Client: The target is a HEAT repeat domain-containing protein from a Clostridiaceae bacterium: MFAVTVQKVEKWAQKKKINKLISKGLSSDNKEVRIAAISALGKCGDESAMHQLIGLLRDPDADIRCAVVEALGTMANPRSLEFVKQAMNNESDEKVREKAKWAVNQIREKIAKIEKE

The starting antibody Fv, numbered sequentially along each chain, is: VH: EVQLQESGPSLVKPSQTLSLTCSVTGDFVTSQAWSWIRKFPGNKLEYMGYIRRSGGTYYHPSLKSRISITRDTSKNQHYLQLSSVTTEDTATYYCANRGLDYWGEGTLVTVSA VL: DIVLTQSPATLSVTPGDSVSLSCRASQSIYDFLHWYQQKSHESPRLLIKYADERLSGIPSRFSGSGSGTDFTLSINSVETEDFGMYFCQQREGDPQTFGGGTKLEIK

Backbone model:
């Protein structure tokens, strides 16, 4: 009855309710809800969201790891680079490894842009 | 390919202002951030500061009261000014981009009476 | 300021030796650690950016590793052209700072 839904996560994302995305979305037992929360956090750019996502880079579920590297690549915070590189190098799942490679490149592009500003 | 060249005096007297020019070819001076670095006798490198693409600047705190980095878009150059120099400012001065993957050849500036 | 301590100050080797140069940061700089080579009468040359990313044109015998506070530049089978100064530099904190350098010299 009080299960978090993907629809509720999407409303929290729209209203930028970052604390609810973390406390209720990421902690959900429902995989689809967790992935929706991960995606929403990737778009927000908040430093606390980055730290939460980094903590999920070693999740046992490959679909979760894939969503996390994608979210970190979307966020492109330069401080996440070392962690995404480490995840890429240690990753056994080909889909996750390819997404991690994309994320590393997104972060590197962001760093290059900042260095030119 | 970006090329950078420093120019200016090689000898400056104490209390004067050191003024150096960096000429940029292969890119516009407004298209990225540009840095000044100096190397003291004894191989100590110091990052002096940079000018952003927006024109905003960053200066090393120990130099903040004496340093100015500016640019001139019409000449495609950026500049270093360091006021009130002492013999401790004797160094080889380099201009570079902010990423430090392009460096000028460097110019030795001696501060002496 | 973030202090970078390079060790050893001087490293004397014979061509063909493999060597490791150390750079230690006074606080975490993530992987924002860069390595430069400077030969006599030349400008510094960027070798490695972000701890382990070798620039195009840099020989594969150069490699970087580490993150956080402890970083290493490795040269596998030193060649005669490799002798000179090596500096590390951090860009995490302002002011950006350089290490004191390691001189790689022929034994």
């Amino acid at each position: 009855m009080f299960a978090v839904t993907v629809q509720k996560v999407e409303k929290w994302a729209q209203k930028k309710k970052i604390n609810k995305l973390i406390s209720k979305g990421l902690s959900s037992d429902n995989k689809e809800v967790r992935i929706a929360a991960i995606s929403a956090l990737g778009k927000c750019g908040d430093e606390s969201a980055m730290h939460q996502l980094i903590g999920l880079l070693r999740d046992p579920d490959a679909d979760i790891r894939c969503a996390v590297v994608e979210a970190l690549g979307t966020m492109a915070n330069p401080r996440s680079l070392e962690f995404v590189k480490q995840a890429m190098n240690n990753e056994s799942d080909e889909k996750v490894r390819e997404k991690a490679k994309w994320a590393v490149n997104q972060i590197r592009e962001k760093i290059a842009k900042i260095e030119k500003e | 390919e970006v090329q950078l060249q420093e120019s200016g005096p090689s000898l400056v007297k104490p209390s004067q202002t050191l003024s150096l020019t960096c000429s940029v070819t292969g890119d516009f001076v407004t298209s990225q951030a540009w840095s000044w670095i100096r190397k003291f006798p004894g191989n100590k490198l110091e990052y002096m500061g940079y000018i952003r693409r927006s024109g905003g600047t960053y200066y090393h705190p120990s130099l903040k009261s004496r340093i100015s980095i500016t640019r001139d878009t019409s000449k495609n150059q950026h500049y270093l000014q360091l006021s009130s120099v002492t013999t401790e400012d004797t160094a080889t001065y380099y201009c570079a981009n902010r990423g430090l993957d392009y460096w000028g050849e460097g110019t030795l500036v001696t501060v002496s009476a | 300021d973030i202090v970078l301590t390079q060790s050893p100050a001087t490293l004397s080797v014979t061509p063909g030796d493999s060597v490791s140069l150390s750079c230690r940061a006074s606080q975490s700089i993530y992987d924002f650690l860069h390595w430069y080579q400077q030969k006599s009468h030349e400008s510094p040359r960027l070798l490695i950016k972000y701890a382990d990313e070798r620039l195009s044109g840099i020989p594969s015998r150069f490699s970087g590793s580490g993150s956080g506070t402890d970083f290493t530049l490795s040269i596998n089978s030193v060649e005669t052209e490799d002798f000179g100064m090596y500096f590390c530099q951090q860009r995490e904190g302002d002011p950006q700072t350089f290490g004191g350098g390691t001189k790689l010299e022929i034994k």

Consultant: All structures and binding effects here are computed, not measured.

Client: The first trial changes VL Tyr30 to Lys and VL Tyr50 to Phe. Is predicted binding stronger, weaker or unchanged?

Consultant: Predicted far weaker, with no reliable placement on the target. In the starting design, our reference, VL Tyr30 rests against target Arg79 and Glu82, while VL Tyr50 hydrogen-bonds to target Glu115. Lysine may repel that arginine, and phenylalanine lacks tyrosine's hydroxyl, so either mutation could be responsible.

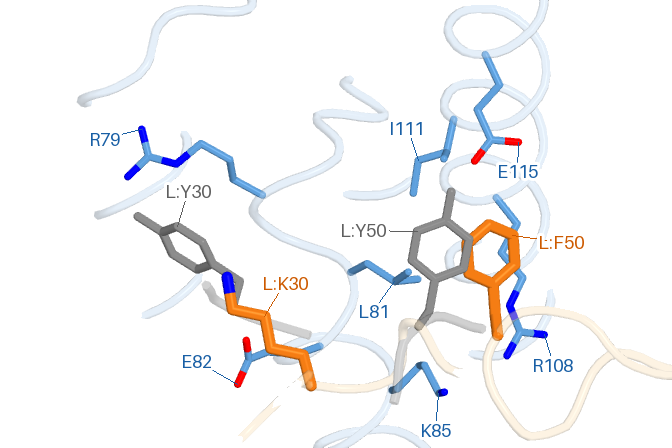
VL Tyr30 to Lys and Tyr50 to Phe (old side chains gray, new orange) near target Arg79, Glu82 and Glu115 (blue). Dashes in these pictures mark polar contacts in a single prediction; the description keeps to bonds found in a majority of the models.

Client: Is VH Arg53 to Ser with VL Glu92 to Trp predicted to bind more tightly than the reference?

Consultant: No, modelled binding is far weaker, and the binder's position is uncertain. VH Arg53 lies against target Lys116 and Glu117, and VL Glu92 forms a salt bridge with target Arg79. Serine offers less surface, and tryptophan cannot supply the charge.

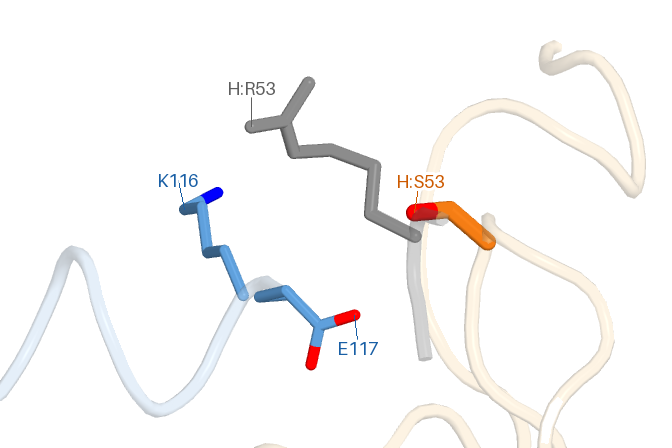
VH Arg53 to Ser beside target Lys116 and Glu117.

Client: Is weaker binding predicted for VH Ser31 to Thr, VH Arg52 to Ile, VL Asp31 to Glu and VL Glu92 to Lys?

Consultant: Yes, much weaker binding is predicted, and no convincing complex emerges. One suspect is the charge reversal at VL 92, which turns a partner of target Arg79 into a like charge.

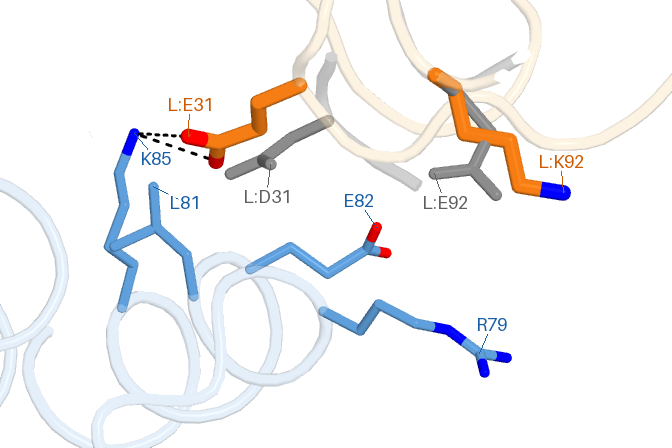
VL Asp31 to Glu and Glu92 to Lys near target Arg79, Glu82 and Lys85.

Client: How do the predictions sort VH Ala33 to Pro with VL Gly93 to Glu: stronger, weaker or unchanged?

Consultant: Predicted stronger, so this becomes the reference. VH Ala33 makes a backbone hydrogen bond with target Lys116, whereas proline nestles against target Lys116 and Glu117. VL Glu93 has no steady contact. Elsewhere, VL Asp52 gains a salt bridge to target Arg108, and VH Arg52 eases off target Glu117. The proline ring may suit this end of the target, though its effect is not isolated.

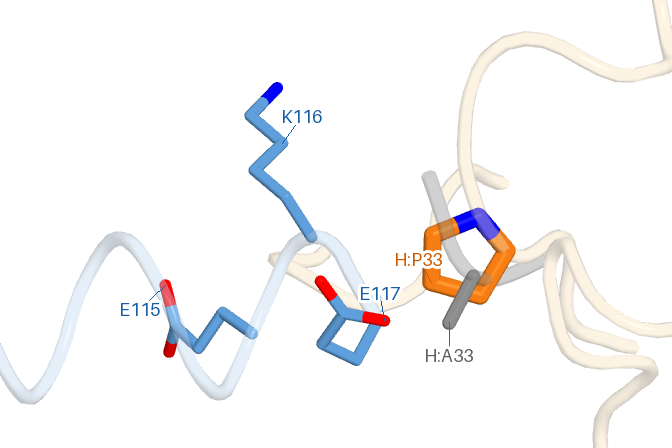
VH Ala33 to Pro beside target Glu115, Lys116 and Glu117.

Client: Does VL Tyr30 to Phe with VL Asp31 to Arg tighten predicted binding?

Consultant: No, it is predicted to weaken greatly, leaving no dependable structure. VL Asp31 pairs with target Lys85, which arginine could repel. Phenylalanine keeps the ring that meets target Arg79 and Glu82, but the missing hydroxyl might also matter.

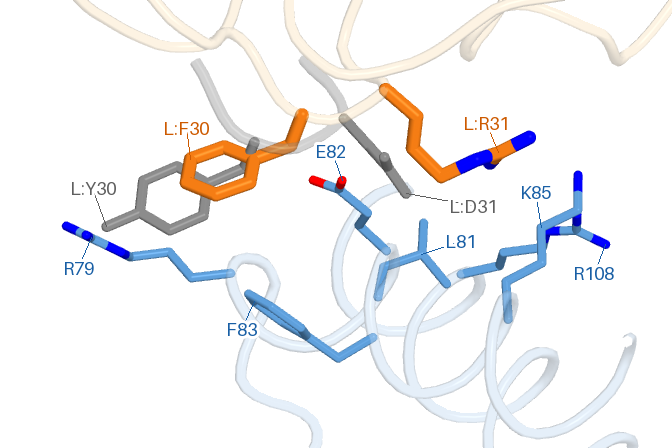
VL Tyr30 to Phe and Asp31 to Arg near target Arg79, Glu82 and Lys85.

Client: Is VH Pro33 to Trp with VL Glu53 to Tyr expected to bind less well?

Consultant: Yes, far weaker binding is expected, with no clear docking. Tryptophan may be too bulky where proline meets target Lys116 and Glu117, and tyrosine cannot keep the salt bridge from VL Glu53 to target Arg108.

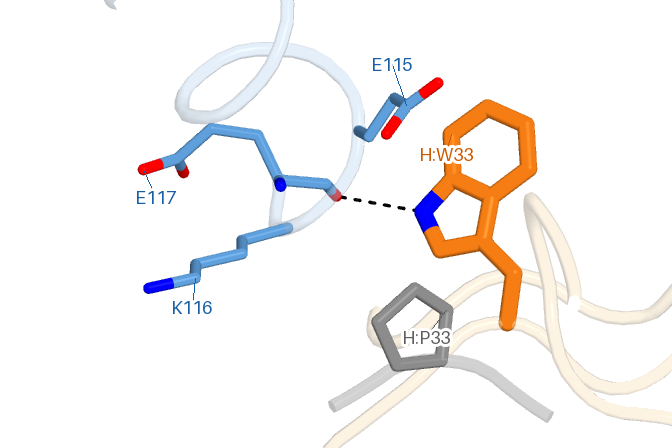
VH Pro33 to Trp beside target Glu115, Lys116 and Glu117.

Client: Where is VH Gly99 to Leu with VL Asp31 to Glu predicted to fall: stronger, weaker or unchanged?

Consultant: Predicted far weaker, without a trustworthy arrangement. VH Gly99 only grazes target Glu115, and leucine might crowd or reshape its loop. The longer acid at VL 31 might worsen an existing brush with the like-charged target Glu82.

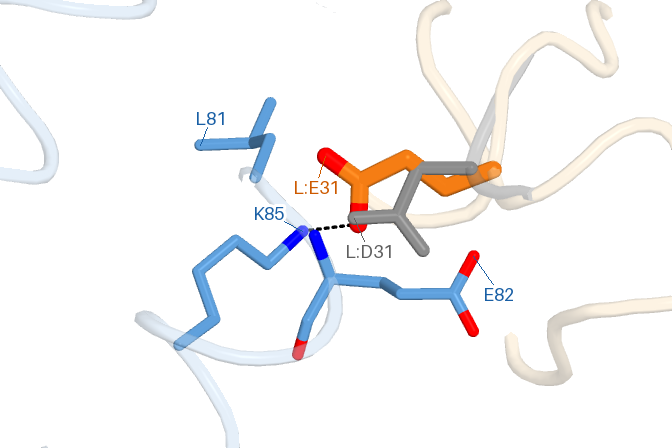
VL Asp31 to Glu near target Leu81, Glu82 and Lys85.

Client: Do VH Arg52 to Ser, VH Arg98 to Lys, VL Tyr30 to Gln and VL Asp31 to Leu give tighter modelled binding?

Consultant: No, predicted binding is essentially unchanged, so the reference stays. Both VH positions touch the target lightly before and after. VL Gln30 loosens contact with target Arg79 and Glu82. VL Leu31 gives up the bridge to target Lys85 but lies against target Leu81 and Glu82 without charge repulsion, which may offset the losses.

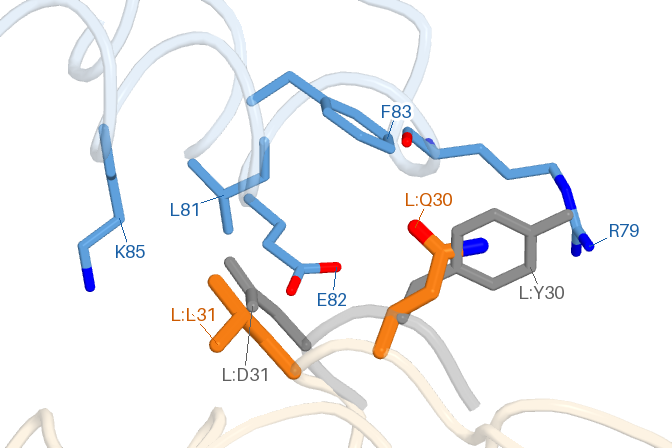
VL Tyr30 to Gln and Asp31 to Leu near target Arg79, Leu81 and Glu82.

Client: Is VL Asp31 to Gly with VL Arg91 to Ser expected to weaken binding?

Consultant: No, better binding is expected, and both carry forward. The mutated positions lose salt bridges to target Lys85 and Glu115, respectively, but glycine also removes an acid beside target Glu82. VL Glu53 now pairs with target Lys85, VL Tyr50 meets target Leu81, and VH Pro33 reaches target Glu115. Better-seated neighbours may outweigh the lost bridges.

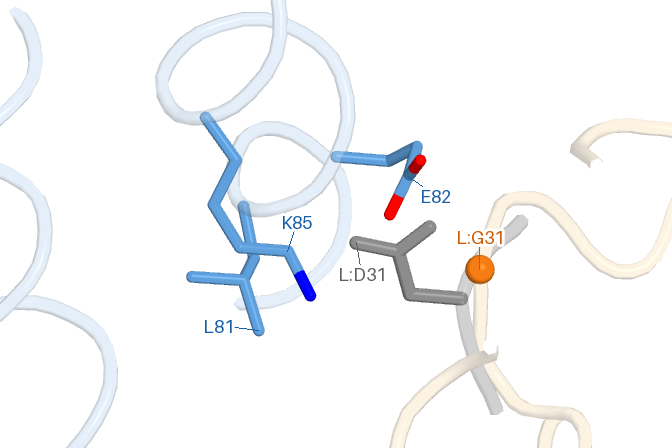
VL Asp31 to Gly near target Leu81, Glu82 and Lys85.

Client: Is computed binding stronger, weaker or unchanged for VH Arg98 to Gln with VL Tyr30 to Ile?

Consultant: Much weaker in the prediction, with the complex unresolved. VH Arg98 hydrogen-bonds to the backbone of target Ile114, and VL Tyr30 leans on target Arg79 and Phe83. Glutamine may fall short, and branched isoleucine may fit poorly where a flat ring sits.

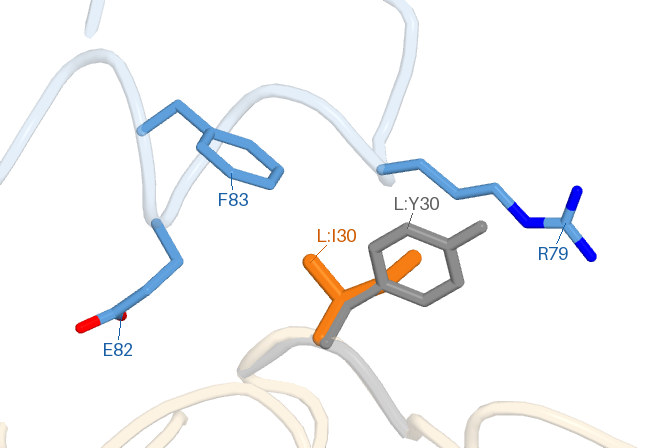
VL Tyr30 to Ile, overlaid on the reference pose, near target Arg79, Glu82 and Phe83.

Client: Is modelled binding tighter with VH Arg53 to Tyr, VL Tyr30 to Glu, VL Gly31 to Asn and VL Tyr50 to Asn?

Consultant: No, it is predicted to be far weaker, with no settled orientation. Small, polar asparagine probably cannot cover target Leu81 and Ile111 as VL Tyr50 does. Contacts from VH Arg53 to target Lys116 and Glu117 are also at risk.

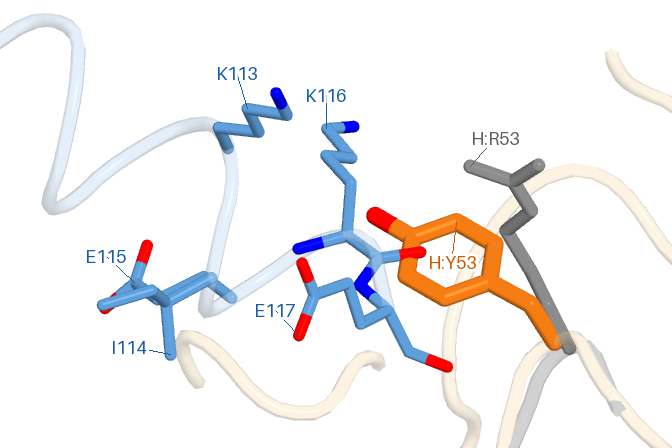
VH Arg53 to Tyr, overlaid on the reference pose, near target Lys116 and Glu117.

Client: Would you anticipate a loss from VH Ser31 to Asn, VH Arg52 to Gln, VL Phe32 to Val and VL Tyr50 to Glu?

Consultant: Yes, a large predicted loss, and the new contacts are uncertain. Glutamate at VL 50 would face hydrophobic target Leu81 and Ile111 and acidic Glu115. Valine may also cover target Pro78 and Arg79 less well than VL Phe32.

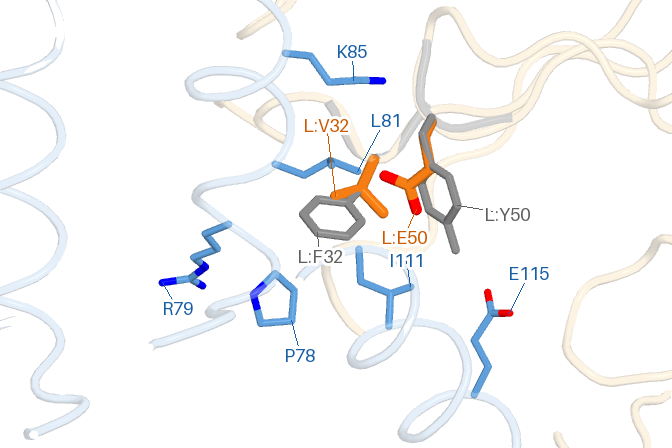
VL Phe32 to Val and Tyr50 to Glu, overlaid on the reference pose, near target Pro78, Ile111 and Glu115.

Client: Which predicted bin suits VH Pro33 to Tyr, VL Phe32 to Tyr, VL Tyr50 to Ala and VL Asp52 to Glu: stronger, weaker or unchanged?

Consultant: Predicted far weaker, without a credible fit. Tyrosine at VH 33 may crowd target Glu115 through Glu117, while alanine removes the ring covering target Leu81 and Ile111.

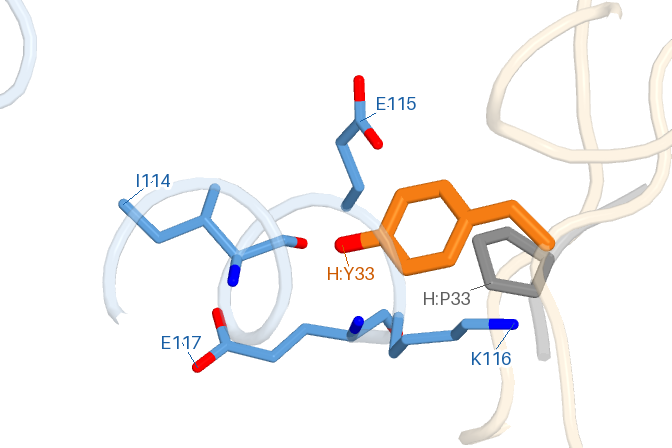
VH Pro33 to Tyr, overlaid on the reference pose, near target Glu115, Lys116 and Glu117.

Client: Is VH Arg53 to Lys with VL Tyr30 to Trp predicted to bind more tightly?

Consultant: No, modelled binding is about the same, and neither is kept. Lysine preserves the positive charge and the backbone hydrogen bond to target Glu117. Tryptophan, like tyrosine, lays a ring against target Arg79 and Phe83.

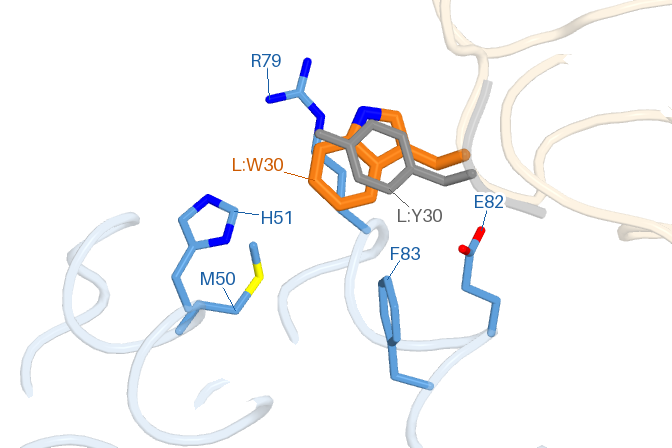
VL Tyr30 to Trp near target Arg79, Glu82 and Phe83.

Client: Is binding expected to drop with VH Arg52 to Phe, VH Ser54 to Trp, VL Tyr30 to Arg and VL Glu53 to Ala?

Consultant: Yes, a steep drop is predicted, with no reliable geometry. Alanine cannot keep VL Glu53's bridges to target Lys85 and Arg108, and VL Arg30 may repel target Arg79.

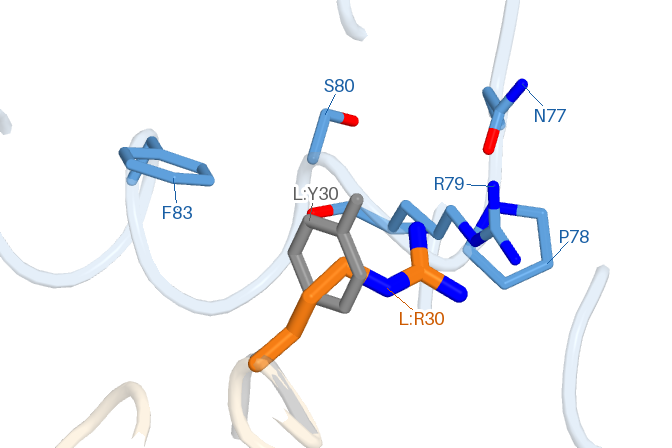
VL Tyr30 to Arg, overlaid on the reference pose, near target Arg79 and Phe83.

Client: Sort VH Gly56 to Ser, VL Phe32 to Leu, VL Glu92 to Asp and VL Asp94 to Leu: predicted stronger, weaker or unchanged?

Consultant: Predicted stronger, making this the reference. VL Leu32 still covers target Pro78 and Arg79. VL Asp92 keeps the bridge to that arginine, and VL Glu93 now joins it. VH Arg98 settles against target Glu115, although VL Tyr50 loses its hydrogen bond there. VH 56 and VL 94 make no lasting contact before or after. The paired acids plausibly help, but no single mutation can take the credit.

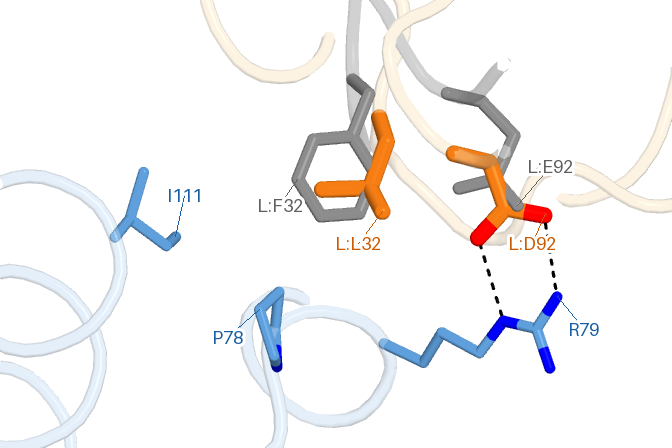
VL Phe32 to Leu and Glu92 to Asp near target Pro78, Arg79 and Ile111.

Client: Do VH Pro33 to Tyr, VL Tyr30 to Arg, VL Leu32 to Tyr and VL Glu93 to Asp tighten predicted binding?

Consultant: No, computed binding is far weaker, and placement is doubtful. Around target Arg79, the added positive charge, larger ring and shorter acid could each disturb the fit. Bulk at VH 33 is again a suspect.

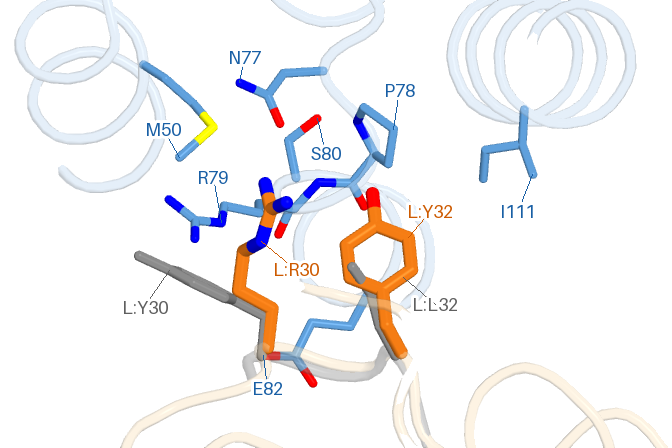
VL Tyr30 to Arg and Leu32 to Tyr, overlaid on the reference pose, near target Pro78 and Arg79.

Client: Is weaker binding predicted for VH Arg98 to Met, VL Tyr30 to Met, VL Tyr50 to Arg and VL Glu93 to Leu?

Consultant: Yes, far weaker binding is expected, with no well-defined complex. Leucine cannot bridge to target Arg79, methionine cannot replace VH Arg98's hydrogen bond to target Ile114, and arginine would bring charge to target Leu81 and Ile111.

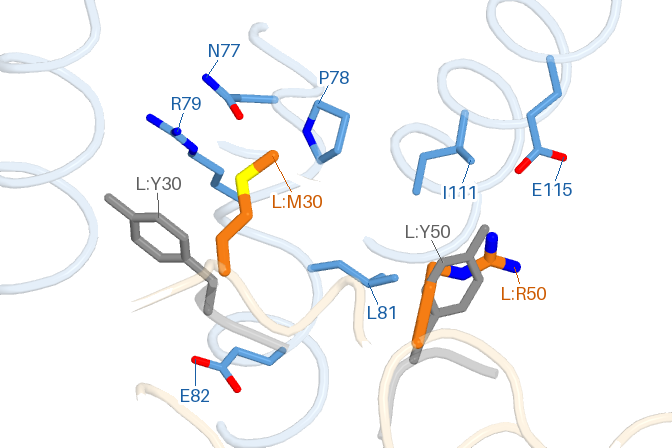
VL Tyr30 to Met and Tyr50 to Arg, overlaid on the reference pose, near target Arg79, Leu81 and Ile111.

Client: Which design is best overall?

Consultant: The one carrying VH Ala33 to Pro and Gly56 to Ser, with VL Asp31 to Gly, Phe32 to Leu, Arg91 to Ser, Glu92 to Asp, Gly93 to Glu and Asp94 to Leu. Its interface is confidently modelled, and it is predicted to bind far better than the start: VH: EVQLQESGPSLVKPSQTLSLTCSVTGDFVTSQPWSWIRKFPGNKLEYMGYIRRSGSTYYHPSLKSRISITRDTSKNQHYLQLSSVTTEDTATYYCANRGLDYWGEGTLVTVSA VL: DIVLTQSPATLSVTPGDSVSLSCRASQSIYGLLHWYQQKSHESPRLLIKYADERLSGIPSRFSGSGSGTDFTLSINSVETEDFGMYFCQQSDELPQTFGGGTKLEIK

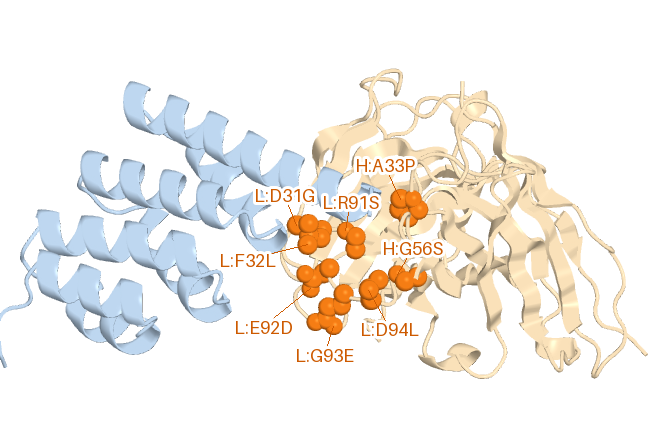
The final complex, with the target pale blue, the binder pale orange and side chains that differ from the start as orange spheres.

Client: What does this target want from a binder?

Consultant: The predictions favor acids facing its basic residues: VL Asp92 and Glu93 at target Arg79, VL Asp52 at target Lys85, and VL Glu53 at target Lys85 and Arg108. They favor VL Tyr50 over target Leu81 and Ile111, leucine or phenylalanine at VL 32 against target Pro78, and tyrosine or tryptophan at VL 30, although glutamine is tolerated in one combination. VL 31 needs no acid, and glycine serves there.

At the target's acidic end, they favor compact VH Pro33 and basic neighbours. VH Arg53 and Arg98 hydrogen-bond to the backbones of target Glu117 and Ile114, respectively, and VL Lys49 pairs with target Glu115.

They disfavor positive charge near target Arg79, large aromatics at VH 33, removing the acids at VL 53 or 92, and replacing VL Tyr50. Every trial combines mutations, so each of these preferences remains an inference.